The starting design was a 125-residue nanobody directed at RusA, a crossover junction endodeoxyribonuclease from Pseudoalteromonas. It sat against a helical stretch of the target, touching it with all three CDR loops and part of the framework. All structures and binding outcomes described here came from computational prediction rather than measurement.

Target sequence: MINLTLPYPPTVNHYWKSTVKRVAGNKGRVITRVSDEGKAFAEQVFWLVREQKAHKKLKADLKLVIHIYVPDRRRRDIDNLSKSLFDAMQKAGVYEDDTQIKDYRMIHSGIVKGGKVTLSIEEI

Starting nanobody, numbered sequentially rather than by an antibody scheme: EVQLVESGGGLVEAGGSLRLSCVASGLTISRSAMAWFRQVPGQEREFVSHIARFGGITYYADSVKGRFTISRDNAKNAMYLQMNELKPDDTAVYYCAAAEIDDGEYDADGDDIFWGQGTQVTVSS

The two are predicted to dock like this:
């Protein structure tokens, strides 16, 4: 079993940055890209996985329990955090491929200043 | 050839301060994931701090939070660790670490991490 504590992932609205570029006259075109905050989160996960001894490159099927601690009392959607979190952990080398995740739970677990997530990862 | 050269270590009294430097050649720190680690003989390397490539975002291990400050100077290709309120428990060899990143992807293999040779920090009580 692997246990991790990671920073609160960027929400989809903070992970993607949308800008309007002028293309002709009074027309604009929406350009969407990964934000600097999104890239910085992935770097944090890379180092934290190593600090917490979770660089295991697991190959088995996995069960995850994920506790979400939101940063404040504002209304927040927790179901849009998983993609960033799973992709960042894959890139950091916790497991080889997120298709290994066969069972996971995301649990709203309270409020912590700055927010965080805690995960338990179990081979099945 | 990638080289990371740490400097600024030494002997200091408890409560004192030191500033570590890491100068890189053969890679560009503004395009690299940069971190400080430390190691006490007989123990594994311990994460200390990292600074993100973008946005100036920083992260610290709980044991050093509020006392240490990581920074960088992209023009000098250098990273720094300002260490204040030093404690005997901070005694270690401090290492600069870098991972080169293709935008949006890491190779998570430890072979892709470059390490400096380290600088000794000794905090006397």
């Amino acid at each position: 079993m692997i246990n991790l504590t990671l920073p609160y992932p960027p929400t989809v609205n903070h992970y993607w940055k949308s800008t309007v570029k002028r293309v002709a006259g009074n027309k604009g075109r929406v350009i969407t890209r990964v934000s600097d905050e999104g890239k910085a989160f992935a770097e944090q996960v890379f180092w934290l996985v190593r600090e917490q001894k979770a660089h295991k490159k697991l190959k088995a099927d996995l069960k995850l329990v994920i506790h979400i601690y939101v940063p404040d009392r504002r209304r927040r959607d927790i179901d849009n955090l998983s993609k960033s979190l799973f992709d960042a952990m894959q890139k950091a080398g916790v497991y080889e491929d997120d298709t290994q995740i066969k069972d996971y739970r995301m649990i709203h677990s309270g409020i912590v200043k700055g927010g965080k997530v805690t995960l338990s990862i179990e081979e099945i | 050839e990638v080289q990371l050269v740490e400097s600024g270590g030494g002997l200091v009294e408890a409560g004192g301060s030191l500033r570590l430097s890491c100068v890189a050649s053969g890679l560009t720190i503004s395009r690299s994931a940069m971190a400080w680690f430390r190691q006490v003989p007989g123990q594994e390397r311990e994460f200390v701090s990292h600074i993100a490539r973008f946005g100036g975002i920083t992260y610290y291990a709980d044991s050093v939070k509020g006392r240490f400050t990581i920074s960088r100077d992209n023009a000098k290709n250098a990273m720094y660790l300002q260490m204040n309120e030093l404690k005997p428990d901070d005694t270690a060899v401090y290492y600069c670490a870098a991972a080169e990143i293709d935008d949006g992807e890491y190779d998570a293999d430890g072979d892709d991490i470059f390490w400096g040779q380290g600088t000794q920090v000794t905090v006397s009580s």

The target's Trp47 lay among binder residues Ala33, Ala35, Phe37, Phe47, His50, Ala97 and Ile113, while CDR3 covered the neighboring target Phe46. Salt bridges joined binder Arg53 to target Glu43, binder Glu44 to target Lys53, and binder Asp109 to target Lys57. Each round mutated the binder and was compared with the baseline, the best design up to that point.

When His50Leu, Ala97Tyr, Ala108Gln and Asp109Asn were modeled in round 1, the complex was destabilized. No reliable pose emerged, so the new contacts were unknown. His50 in CDR2 had rested against target Glu43, Gln44 and Trp47, and leucine could not offer its polar ring. In CDR3, tyrosine added bulk beside target Trp47, and asparagine removed the charge that had paired with target Lys57.

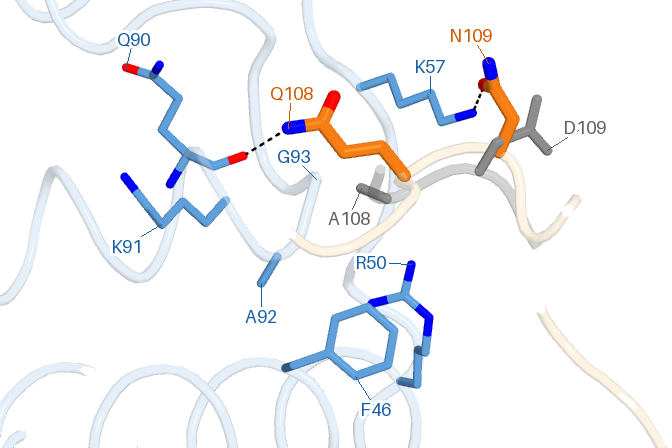
Ala108Gln and Asp109Asn near target Arg50, Lys57 and Lys91, with old side chains in gray, new ones in orange and target residues in blue. Only one of the repeated predictions is pictured each time, with dashes for its possible hydrogen bonds; only those that persist from model to model count as bonds in the text.

According to the structural model, Phe54Trp with Ala97Met decreased binding in round 2. Phe54 in CDR2 had lain against target Asp36 and Lys39, and Ala97 against target Trp47. Both replacements were larger, so crowding was possible, but the variant could not be placed with confidence.

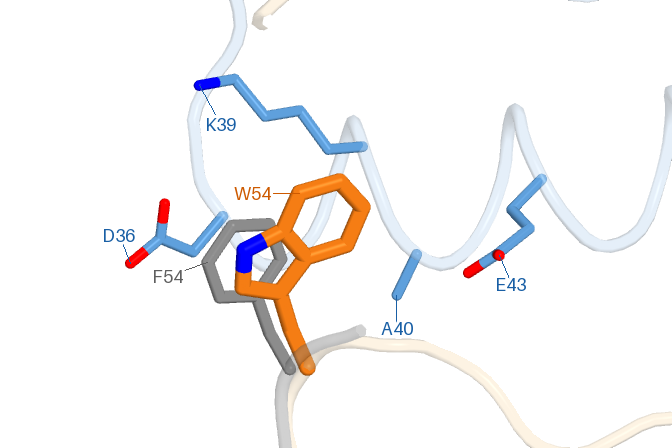
Phe54Trp beside target Asp36, Lys39, Ala40 and Glu43.

In round 3, His50Arg, Phe54Arg, Gly104Tyr and Ala108Glu were predicted to hinder binding. Two rings that had fitted against the target helix became long, charged chains, while Gly104 in CDR3, which had only grazed target Lys91, became bulky. Arginine might seem suited to the nearby target Asp36 and Glu43, but no dependable pose supported such pairing.

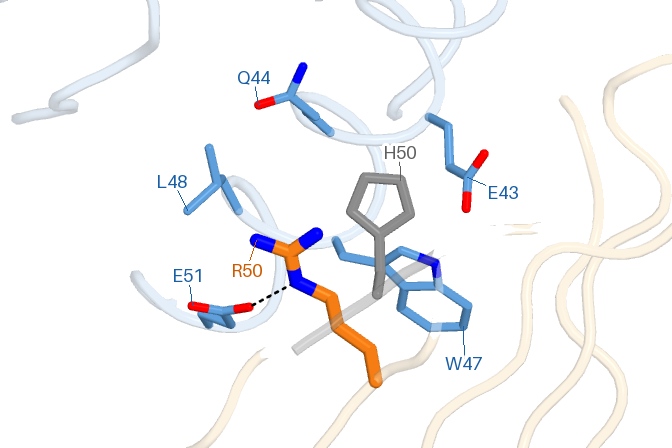
His50Arg near target Glu43, Gln44 and Trp47.

With His50Asp, Ile57Met, Tyr106Met and Ala108Trp in round 4, the binder was expected to bind less tightly, and its placement was again uncertain. Aspartate at position 50 may have been repelled by target Glu43. The methionines also replaced side chains that had touched target Ala40 (Ile57) and target Glu43, Phe46 and Lys91 (Tyr106). The starting design remained the baseline.

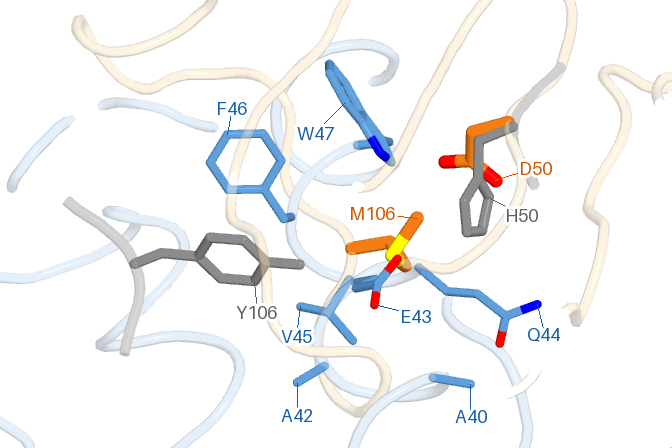
Tyr106Met and His50Asp laid onto the earlier pose, with target Glu43, Gln44, Phe46 and Trp47.

The round 5 variant, with Ala33Tyr, Gly55Ile, Ala99Pro and Gly110Val, probably bound far better, going by the prediction. Ala33 in CDR1 had touched target Glu43 and Trp47; tyrosine also reached Phe46 and made a backbone hydrogen bond to Trp47. Pro99 in CDR3 covered both of those target rings, where alanine had met only Phe46. Neither glycine had held a steady contact, but Ile55 in CDR2 now leaned on target Asp36 and Glu37, and Val110 in CDR3 met target Phe46 and made a backbone hydrogen bond to target Arg50. Fuller burial of the aromatic pair was a plausible source of the gain. All four mutations entered the baseline.

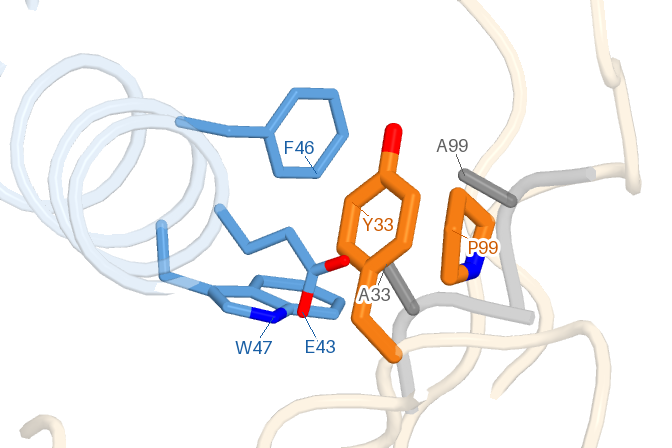
Ala33Tyr and Ala99Pro against target Glu43, Phe46 and Trp47.

When the reversions Tyr33Ala and Pro99Ala were modeled in round 6, the complex was greatly destabilized. Position 33 lost target Phe46 and its hydrogen bond, position 99 lost target Trp47, and binder Ala108 lost its backbone bonds to target His55 and Lys91. Since Ile55 and Val110 were still present, this showed that Tyr33 and Pro99 mattered as a pair, without revealing each one's share.

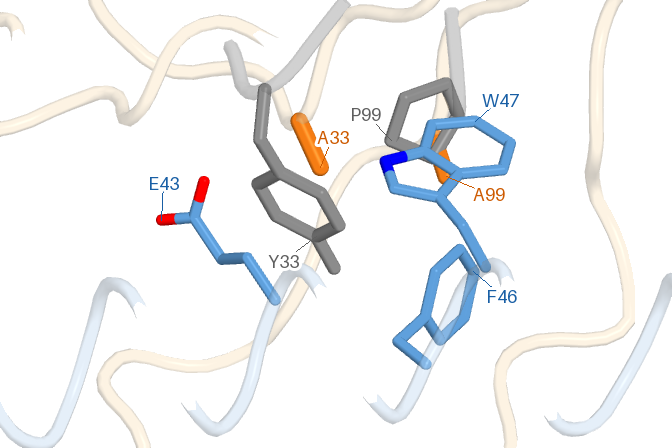
Tyr33Ala and Pro99Ala beside target Glu43, Phe46 and Trp47.

In round 7, the model indicated that His50Arg with Asp111Gln sharply decreased binding, and it gave no trustworthy pose. In the baseline, binder His50 hydrogen-bonded to target Glu43 and Gln44 while touching Trp47, a combination that arginine may have been too long to reproduce. Glutamine in CDR3 also removed the charge behind Asp111's salt bridge to target Lys57.

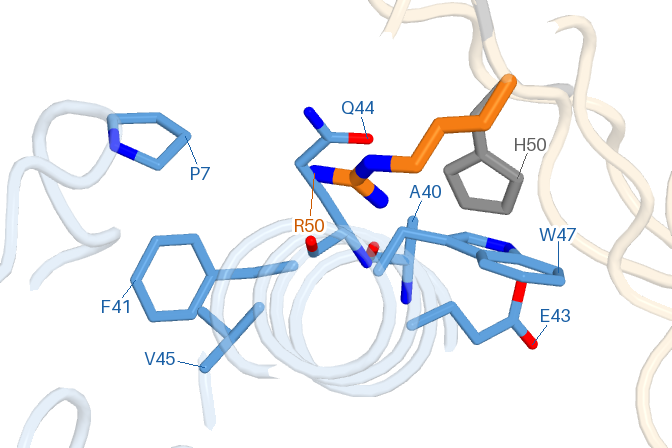
His50Arg laid onto the earlier pose, near target Glu43, Gln44 and Trp47.

For this binder, Glu105Pro and Tyr106Asp in round 8 were predicted to hinder binding severely. Position 105 had no stable target contact before or after. Tyr106 had rested on target Lys91, but aspartate hardly reached it despite the opposite charge. Framework contacts with target Leu48 and Glu51 were also lost, so the proline may have reshaped CDR3 and disturbed the wider fit.

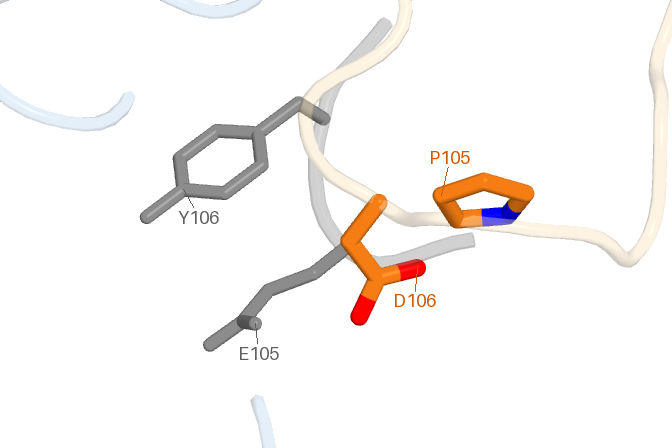
Tyr106Asp and Glu105Pro, with the old binder laid onto the new pose and no target residue close enough to draw.

With His50Tyr and Val110Tyr in round 9, the binder was expected to bind much less tightly. Tyr50 still touched target Gln44 and Trp47 but lacked both of histidine's hydrogen bonds. Tyr110 left target Phe46 and only brushed target Arg50. The binder's framework Phe47 also came away from target Trp47 and Leu48, suggesting that the larger rings kept the surfaces from seating closely.

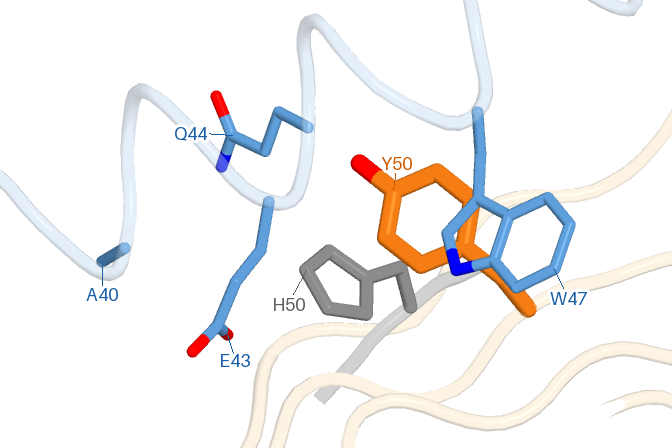
His50Tyr beside target Ala40, Glu43, Gln44 and Trp47.

The round 10 variant, Tyr106Leu with Ala108Leu, probably bound better according to the model. Leu106 kept the contact with target Lys91 and added Lys39. Ala108 had contributed backbone hydrogen bonds to target His55 and Lys91; Leu108 instead lay against target Ala42, Glu43 and Lys91, with a backbone bond to target Arg50. Binder Asp109 took over the bonding to target His55 and Lys91. The leucines likely suited the nonpolar stems of these charged target side chains, and both were carried forward.

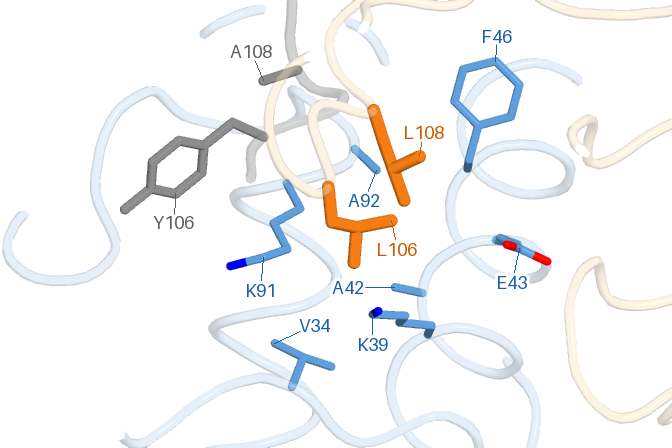
Ala108Leu and Tyr106Leu near target Lys39, Ala42, Glu43 and Lys91, with the old binder laid onto the new pose.

When Ala52Gly and Ile55Leu were modeled in round 11, the complex was strongly destabilized. Glycine gave up the methyl group that had met target Ala40 and only skimmed Glu43. Leu55 touched target Asp36 and Glu37, where isoleucine in this baseline touched just Asp36, but framework contacts with target Leu48 and Glu51 were lost. A looser CDR2 may have altered how the binder sat.

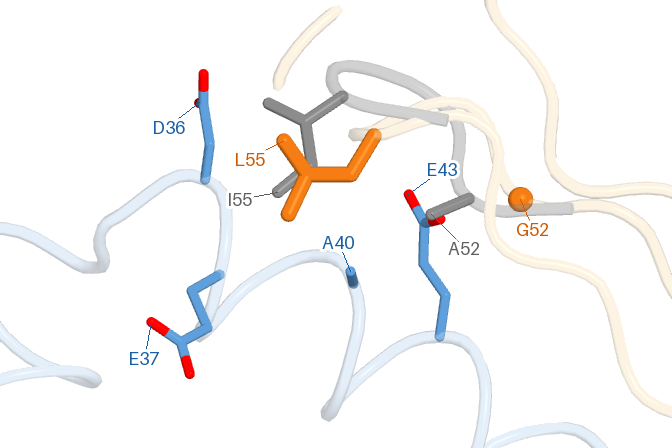
Ile55Leu and Ala52Gly near target Asp36, Glu37, Ala40 and Glu43.

According to the model, Ala35Pro, Arg53Lys, Phe54Leu and Ile113Leu greatly decreased binding in round 12, leaving no convincing pose. Ala35 had touched target Trp47, and proline there could have distorted the binder's strand. The other swaps were conservative, but they altered the salt-bridge partner of target Glu43, the ring against target Asp36 and Lys39, and the branched chain on target Phe46 and Trp47.

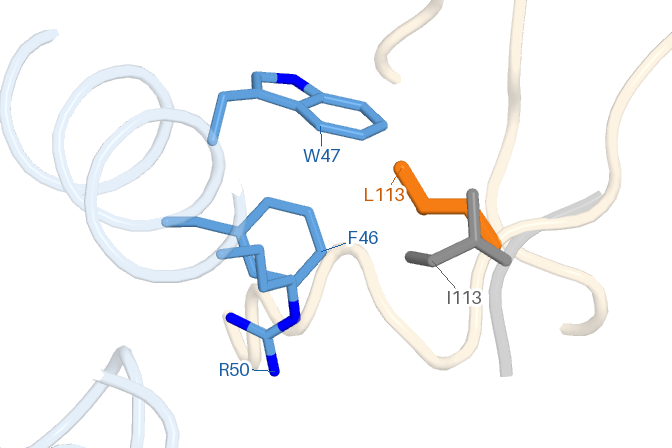
Ile113Leu laid onto the earlier pose, beside target Phe46, Trp47 and Arg50.

In round 13, Phe54Leu, Ile57Glu, Leu108Trp and Ile113Val were predicted to hinder binding markedly. Glutamate put a charge where isoleucine had covered target Ala40, tryptophan added bulk where leucine had fitted among target Ala42, Glu43 and Lys91, and positions 54 and 113 shrank. With no reliable pose, the cause could not be narrowed down.

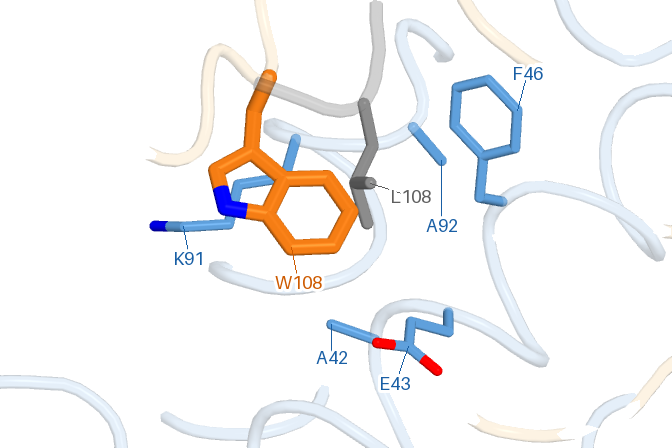
Leu108Trp among target Ala42, Glu43, Phe46 and Lys91.

With Arg53His and Val110Gln in round 14, much weaker binding was expected. His53 in CDR2 hydrogen-bonded to target Glu43 but did not preserve arginine's salt bridge. Gln110 kept the backbone bond to target Arg50 while losing valine's contact with Phe46. Hydrogen bonds from binder His50, Leu108 and Asp109 also disappeared. Polar replacements apparently could not stand in for a charge pair and a hydrophobic contact.

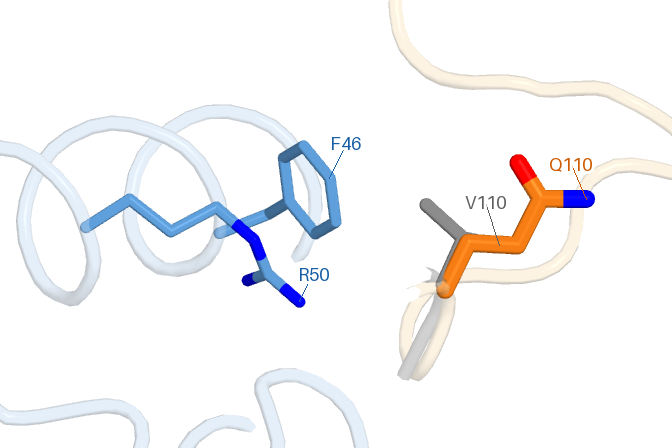
Val110Gln beside target Phe46 and Arg50.

The round 15 variant, Ile55Arg with Pro99Gly, was predicted to bind far worse and had no well-defined pose. Arginine offered a complementary charge near target Asp36, where isoleucine had rested. Glycine, however, removed the ring that had covered target Phe46 and Trp47, and probably made CDR3 more flexible.

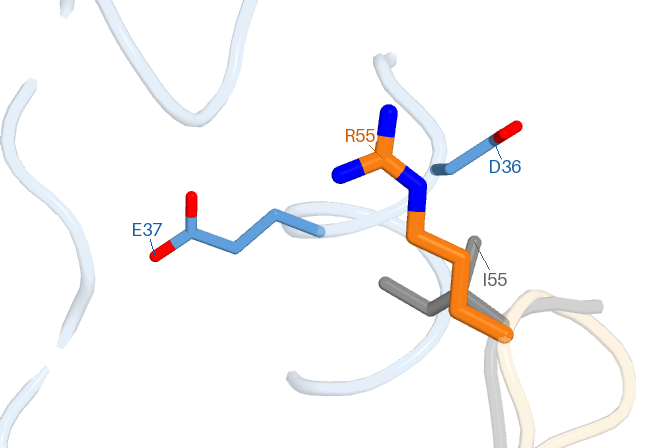
Ile55Arg near target Asp36 and Glu37.

When Gly56Asp in CDR2 and Asp107Ile in CDR3 were modeled in round 16, the complex was stabilized. Neither position touched the target consistently, before or after. Binder Tyr33 regained close contact with target Trp47, but the contacts did not otherwise explain the gain, which may have come from loop shape. Both mutations joined the baseline.

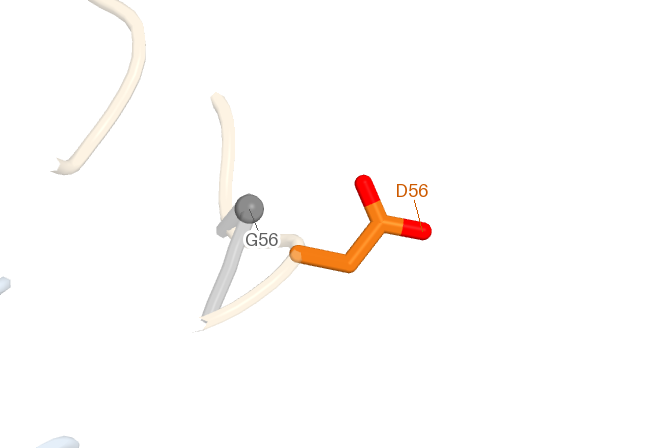
Gly56Asp, with no target residue near enough to draw.

In round 17, the model indicated that His50Tyr with Leu108Arg decreased binding substantially. Tyr50 kept a hydrogen bond to target Glu43 but not to Gln44. Leu108 had nestled among target Ala42, Glu43, Phe46 and Lys91, whereas arginine only grazed the last two, perhaps repelled by the lysine. Binder Ile107 moved onto target Ala42 and Lys91, evidently without making up the loss.

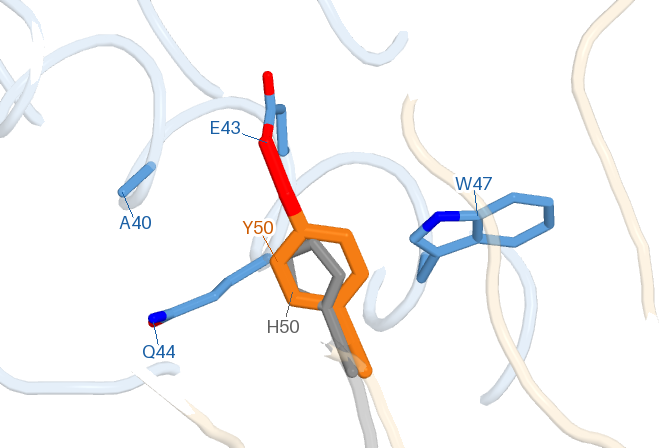
His50Tyr near target Ala40, Glu43, Gln44 and Trp47.

For this binder, Ile55Asn and Pro99Val in round 18 were predicted to hinder binding greatly. Asparagine left target Asp36 and Glu37 and barely met Ala40. Val99 still touched target Phe46 and Trp47, but the pose shifted and binder Tyr33 lost its hydrogen bond to Trp47. Proline may therefore have supplied backbone shape as well as surface, though the change at position 55 could equally have moved the binder.

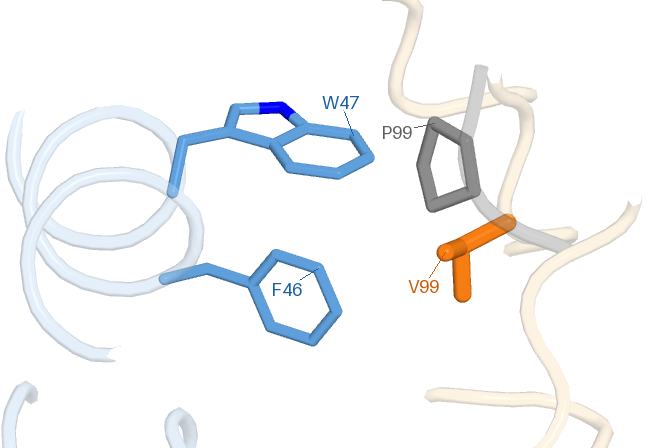
Pro99Val against target Phe46 and Trp47.

The best design overall was that of round 16, carrying Ala33Tyr, Gly55Ile, Gly56Asp, Ala99Pro, Tyr106Leu, Asp107Ile, Ala108Leu and Gly110Val. It was predicted to bind far better than the starting design, with moderate confidence in the modeled interface.

Final sequence: EVQLVESGGGLVEAGGSLRLSCVASGLTISRSYMAWFRQVPGQEREFVSHIARFIDITYYADSVKGRFTISRDNAKNAMYLQMNELKPDDTAVYYCAAPEIDDGELILDVDDIFWGQGTQVTVSS

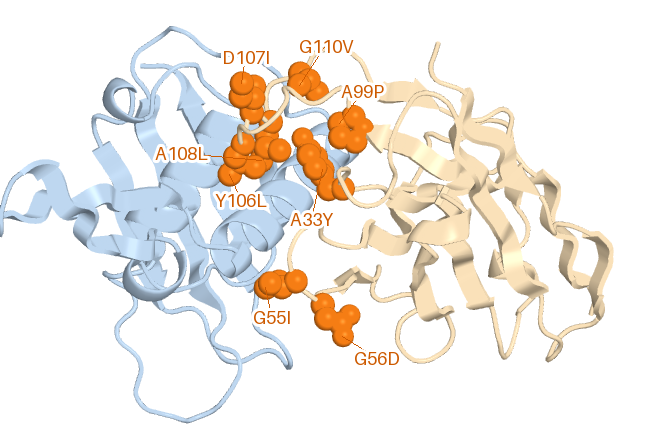
The whole final complex, with the target in pale blue, the binder in pale orange and side chains that differ from the start as orange spheres.

The predictions favored close coverage of target Phe46 and Trp47, with the best evidence for binder Tyr33 and Pro99 together, supported by the compact hydrophobic Val110 and Ile113 and the framework's Phe37 and Phe47. They also favored aliphatic side chains along the stems of charged target residues: Ile55 at target Asp36 and Glu37, and Leu106 and Leu108 around target Lys39, Glu43 and Lys91. The main polar anchors were binder His50 bonding to target Glu43 and Gln44, binder Arg53 pairing with target Glu43, and binder Asp109 and Asp111 facing target Lys57.

The predictions disfavored every variant that replaced binder His50 or Phe54, along with those that put glycine at 52 or 99, tryptophan or a charge at 108, or tyrosine or glutamine at 110. Adding a charge opposite to a nearby target residue never yielded an improved variant. Because mutations always came in groups, these cautions applied to the combinations tried and were less certain for any single position.